Student: The target is a plasmid stabilization system protein from Planctomycetota.

Target sequence: MAEVVYAPEADDDLESIVGYIARDKPTAAREWLLKLRETCETIATQSGVGEERKGFGIPGCSSFSVGQYVVFFRPIEGGIEVSRVIHGSRDM

Starting binder: PLARILVRFIRGYPGAPPEKKKEAHEEALKLSEDLYKKAKKEGDKLGVAGYKDAIDYLKKNPNASDKEIAKFLDKFMEKYKIQ

Computed backbone of the complex, before any changes:
Amino acid sequence: MAEVVYAPEADDDLESIVGYIARDKPTAAREWLLKLRETCETIATQSGVGEERKGFGIPGCSSFSVGQYVVFFRPIEGGIEVSRVIHGSRDM
Amino acid sequence: PLARILVRFIRGYPGAPPEKKKEAHEEALKLSEDLYKKAKKEGDKLGVAGYKDAIDYLKKNPNASDKEIAKFLDKFMEKYKIQ
């Protein structure tokens, strides 16, 4: 079973984002969180995950988007590690 | 990390506009049920116990006040050593 590990900074990012969205849009916050989790789990199981750096060009780093947020991750033994989750229009 | 996120999601509910509190309650319940199901599949005994307590509370208290929810969360976090 592929593993998804969240770095402490990513945990903090997720808590902040969910809290922000849920103030006005609780359904959207839940749907966003579950979509992010499902996408991470899917990527962790795919053999091609670390090979394409679409849109970013950062060596040794991969990303994908969920809504307006960009999820940064890297391969680890047995899966992936999510390092940060950052709003796409903010500092990257 | 999901237990901490569930707590924050529910904790934010008391600050929601009054017209959105019913929706926030329903979404908290749905999230708790999703996490419970996943915890059962993974053999996460602590998660199973915690998410079941959240589900049971939310079902029994659909009209809980902001203060009642805050009190529940304080006890819940202490019982399961969250944050």

All structures and changes in binding here come from computation, not measurement.

What is the net effect on binding when the starting binder, our reference, takes the mutation E27M?

Tutor: A predicted net loss. Binder Glu27, on the second helix, lies against target Pro26, hydrogen-bonds to Thr27 and forms a salt bridge with Arg30. The mutant cannot be placed reliably, but methionine has no carboxylate, so losing those polar bonds is a likely cause.

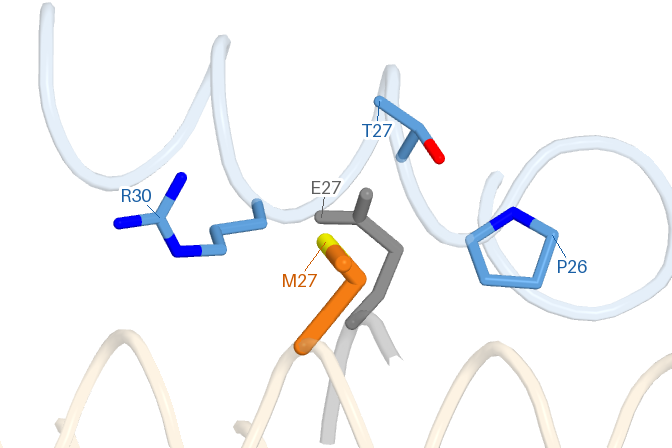
E27M beside target Pro26, Thr27 and Arg30, with the old side chain in gray, the new one in orange and target residues in blue. Each close-up shows one of several predicted models, with close polar atoms joined by dashes; the text follows the consensus of the predictions, so the two can differ.

Student: What does K20E do to predicted binding?

Tutor: Decline. Binder Lys20 sits in a loop and only grazes target Asp24 and Pro26. The mutant's position is uncertain, though a negative charge near Asp24 may be repelled.

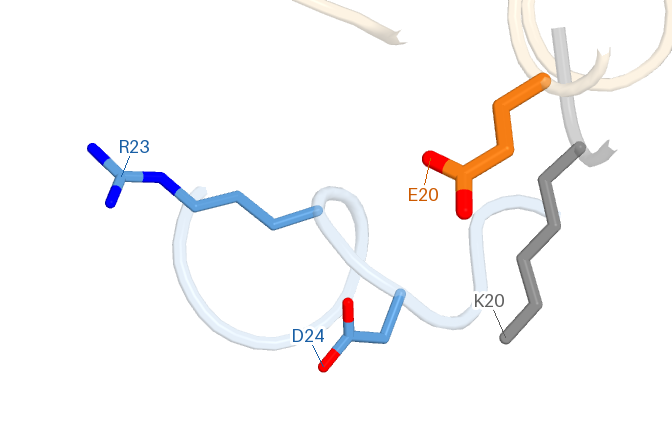
K20E with target Arg23 and Asp24.

Student: Is the E23H mutant a stronger or weaker binder than the reference?

Tutor: Stronger, as modelled, and it becomes the reference. Like glutamate, His23 on the binder's second helix rests on target Pro26 and hydrogen-bonds to Thr27. A bond to the Thr27 backbone goes, while binder Tyr13 gains contact with target Arg23. The histidine ring may suit the proline surface better.

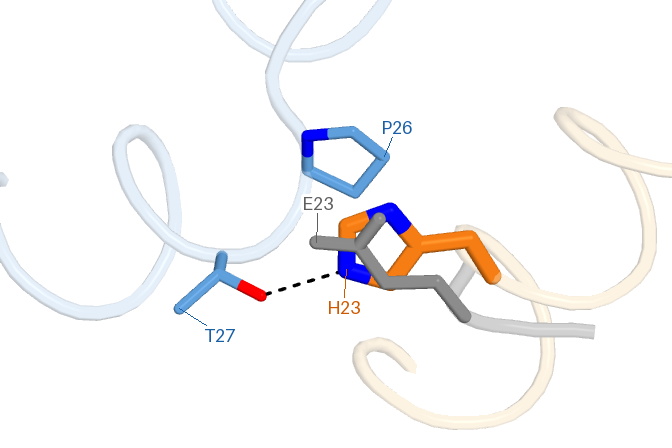
E23H with target Pro26 and Thr27.

Student: What is the net effect of adding L2F?

Tutor: A computed gain in binding, so Phe2 is carried forward. Leu2, on the binder's first helix, touches only target Leu33, whereas phenylalanine also reaches Tyr6 and Arg37. Its broad ring probably covers more of this patch, including the nonpolar stem of the arginine.

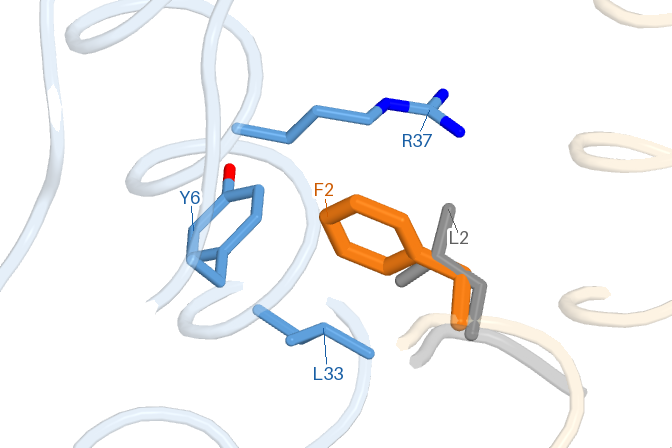
L2F with target Tyr6, Leu33 and Arg37.

Student: How would you sum up P1R with F9W?

Tutor: A large predicted decline. Binder Pro1 touches target Tyr6 and Asp11, and binder Phe9 nestles among Val18, Ala22, Pro26, Ala29 and Arg30. Neither replacement keeps a steady contact. The binder shifts, taking its Arg8 off target Gly19 and its Leu31 off Leu34. Added bulk may be responsible, but neither mutation can be singled out.

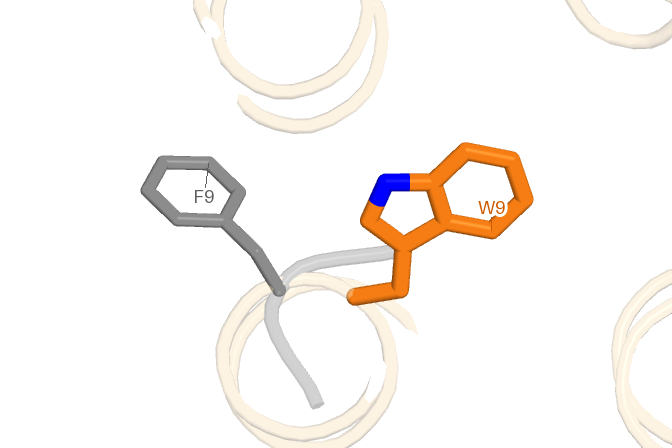
F9W, with the old binder overlaid on the new pose and no target residue near enough to draw.

Student: Does H23T with K38W bind more strongly or more weakly than the reference?

Tutor: Far more weakly, by prediction. Binder Thr23 only brushes target Thr27, giving up histidine's hydrogen bond and Pro26 contact. Binder Trp38 still lies against target Arg37 but loses lysine's salt bridge to Glu41. Elsewhere, packing on target Pro26 and Leu33 thins, although binder Glu27 gains contact with Arg30. Either mutation could account for the loss.

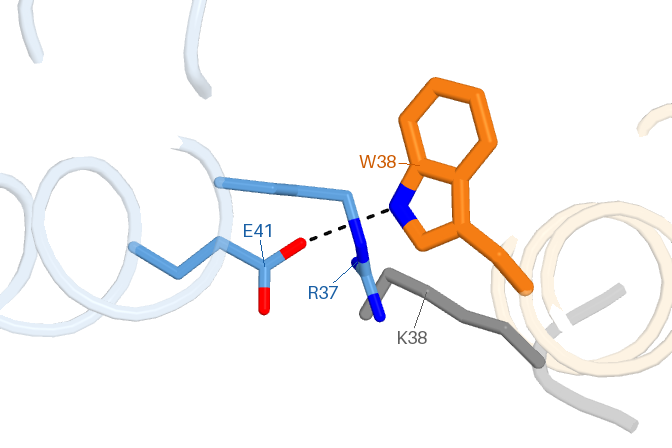
K38W with target Arg37 and Glu41.

Student: What is the net result of K30L with L35D?

Tutor: A large loss in modelled binding, with no dependable pose. Binder Lys30 leans on target Arg30 despite their like charges, and binder Leu35 hardly reaches Arg37. On charge alone, both mutations look reasonable. Aspartate might destabilize the second helix, but the contacts do not explain the result.

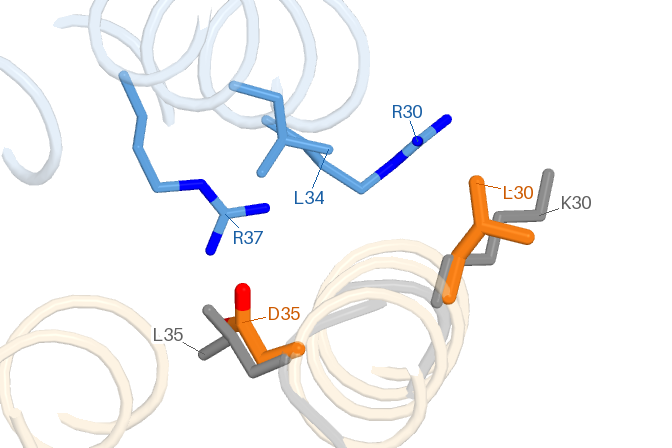
K30L and L35D overlaid on the reference pose, with target Arg30, Leu34 and Arg37.

Student: Briefly, what follows from H23N with L35I?

Tutor: A steep predicted decline, and the placement is uncertain. Asparagine may not reproduce the fit of binder His23 against target Pro26 and Thr27. Isoleucine also favors helices less than leucine does, so the mutation near target Arg37 could contribute.

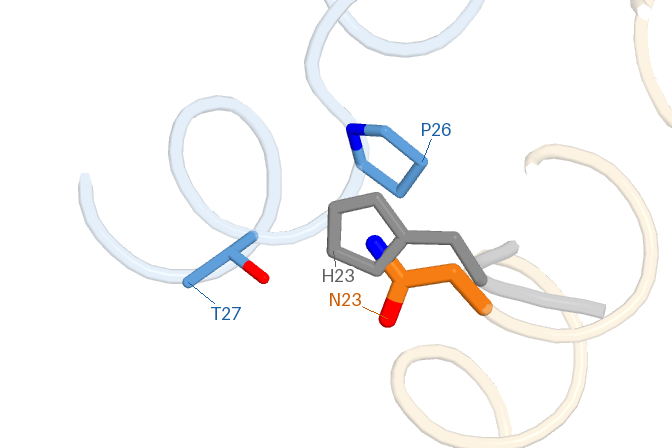
H23N with target Pro26 and Thr27.

Student: Is H23E stronger or weaker than the reference?

Tutor: Weaker in the prediction, so His23 stays. Glutamate keeps the contacts with target Pro26 and Thr27 and restores the backbone hydrogen bond. Binder Glu27 gains packing on target Arg30, while binder Leu31 leaves Leu34. Histidine is thus preferred with either leucine or phenylalanine at position 2, and an extra hydrogen bond is no guarantee of improvement.

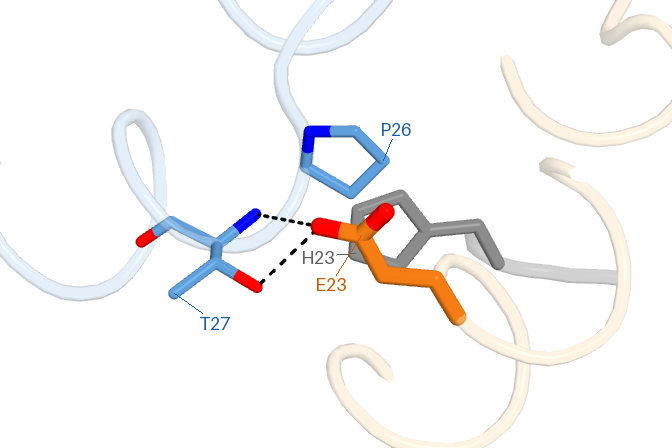
H23E with target Pro26 and Thr27.

Student: What is the net effect of P1S with F9V?

Tutor: A predicted gain, and this mutant becomes the reference. Binder Ser1 trades proline's packing on target Tyr6 and Asp11 for a hydrogen bond from its own backbone to Asp11. Proline's ring restricts the backbone, so serine may free it to make that bond. Binder Val9 merely skims target Val18, abandoning phenylalanine's broad contact, and binder Leu31 comes off Leu34. The contacts do not fully explain the gain, and neither mutation can take sole credit.

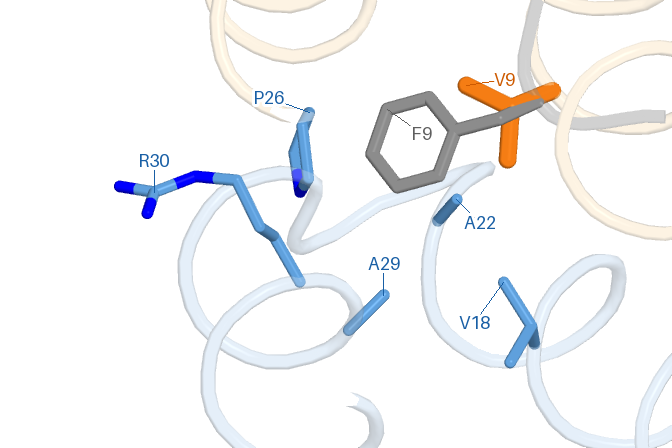
F9V with target Val18, Ala22, Pro26, Ala29 and Arg30.

Student: How would you describe the consequence of F2L?

Tutor: A sharp decline in computed binding. Binder Leu2 holds on to target Arg37 but loses Tyr6 and Leu33. Along the same helix, Arg4 stops touching target Asp11, and Arg8 loses its salt bridge to Glu15. This suggests that the ring helps seat the whole first helix.

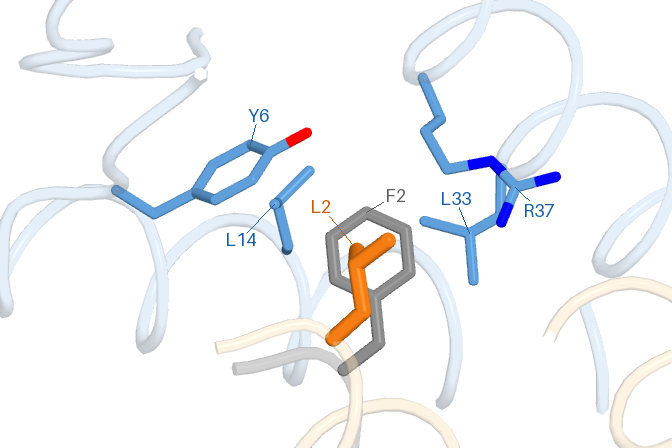
F2L with target Tyr6, Leu14, Leu33 and Arg37.

Student: Is E27L with K38L a stronger or weaker binder?

Tutor: It is expected to be much weaker, and no trustworthy pose emerges. In the reference, binder Glu27 bonds to target Thr27 and Arg30, while binder Lys38 pairs with Glu41. Leucine can form neither salt bridges nor side-chain hydrogen bonds, which probably matters at one or both sites.

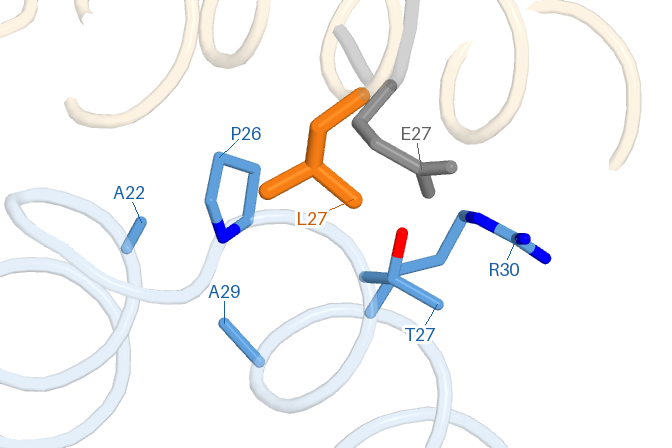
E27L overlaid on the reference pose, with target residues including Pro26, Thr27 and Arg30.

Student: What net change comes from I5L?

Tutor: A large predicted loss. Ile5, on the binder's first helix, fits against target Leu14, Glu15, Val18 and Leu33. Leucine has the same size and is also hydrophobic, yet the mutant has no clear placement. This mostly nonpolar patch seems sensitive to where the side chain branches.

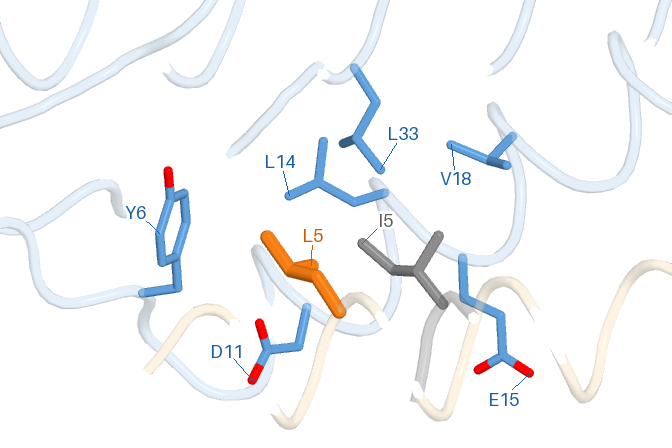
I5L with target residues including Leu14, Glu15, Val18 and Leu33.

Student: In short, how does S1Y with E42L fare?

Tutor: A marked decline in modelled binding. Binder Ser1 bonds through its backbone to target Asp11, and binder Glu42 sits near the like-charged Glu41. Removing that repulsion might have helped, while tyrosine might crowd the chain's end. Without a reliable pose, the cause stays open.

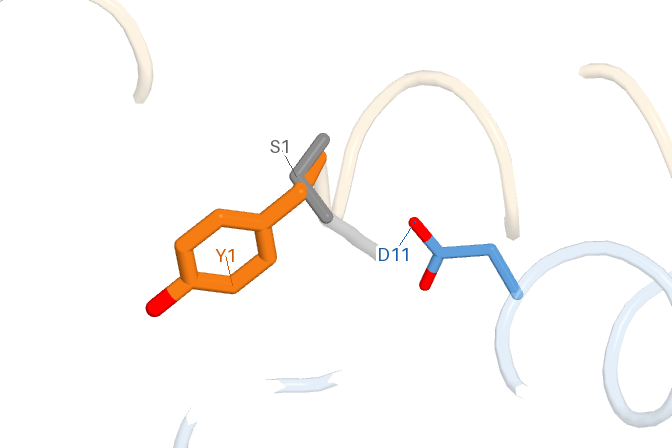
S1Y overlaid on the reference pose, with target Asp11.

Student: Does G15P strengthen or weaken binding?

Tutor: It is predicted to weaken it greatly, leaving the pose unresolved. Binder Gly15 has no lasting target contact, so contacts offer no explanation. It lies at the end of the first helix, where rigid proline may forbid a backbone shape that glycine allows.

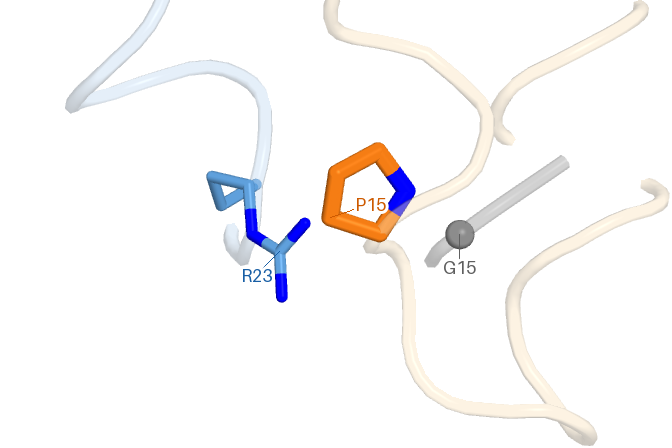
G15P overlaid on the reference pose, with target Arg23.

Student: What is the net effect of I5W?

Tutor: A large computed loss, with no settled placement. Tryptophan is probably too bulky for the space binder Ile5 occupies between target Leu14, Val18 and Leu33. Since leucine also loses, shape appears to matter beyond hydrophobicity.

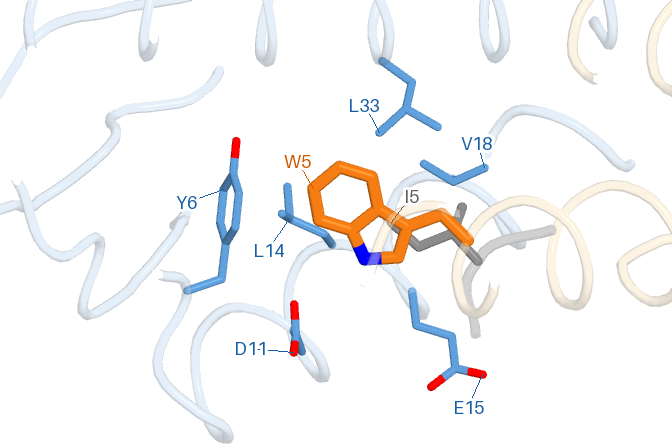
I5W with target residues including Tyr6, Leu14, Val18 and Leu33.

Student: How would you sum up F2Y with E27M?

Tutor: A severe predicted decline, with the pose in doubt. Tyrosine adds a hydroxyl where binder Phe2 meets target Tyr6, Leu33 and Arg37, and methionine removes the carboxylate that holds target Thr27 and Arg30. E27M alone is unfavorable in the starting binder, so tyrosine's share is unknown.

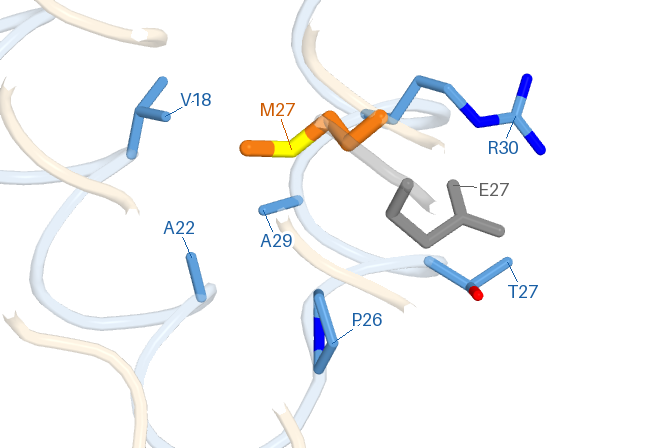
E27M with target residues including Pro26, Thr27 and Arg30.

Student: Which design ranks highest overall?

Tutor: The one carrying P1S, L2F, F9V and E23H. It is predicted to bind far better than the start, and its interface is modelled with confidence.

Its sequence: SFARILVRVIRGYPGAPPEKKKHAHEEALKLSEDLYKKAKKEGDKLGVAGYKDAIDYLKKNPNASDKEIAKFLDKFMEKYKIQ

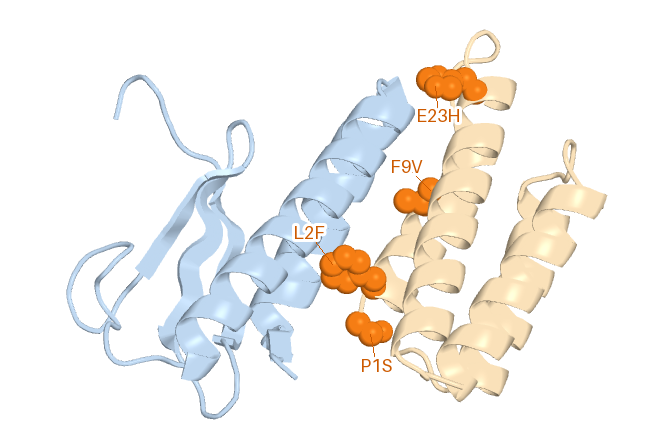
The whole final complex, with the target in pale blue, the binder in pale orange and side chains that differ from the start as orange spheres.

Student: What does this target want from a binder?

Tutor: On the binder's first helix, the predictions favor closely fitted hydrophobic side chains: Phe2 against target Tyr6, Leu33 and Arg37, and Ile5 against Leu14, Val18 and Leu33. Beside them, the positive Arg4 and Arg8 meet the acidic patch of target Asp12 and Glu15. The smaller Ser1 and Val9 are favored as a pair.

On the second helix, they favor polar partners: His23 at target Pro26 and Thr27, and acidic Glu27 at Thr27 and Arg30. Binder Lys38 pairs with target Glu41, though its contribution is never isolated.

The predictions argue against leucine at binder position 2, leucine or tryptophan at 5, proline at 15, glutamate at 20, bulky residues at 1 and 9 together, and hydrophobic replacements for the second helix's salt bridges.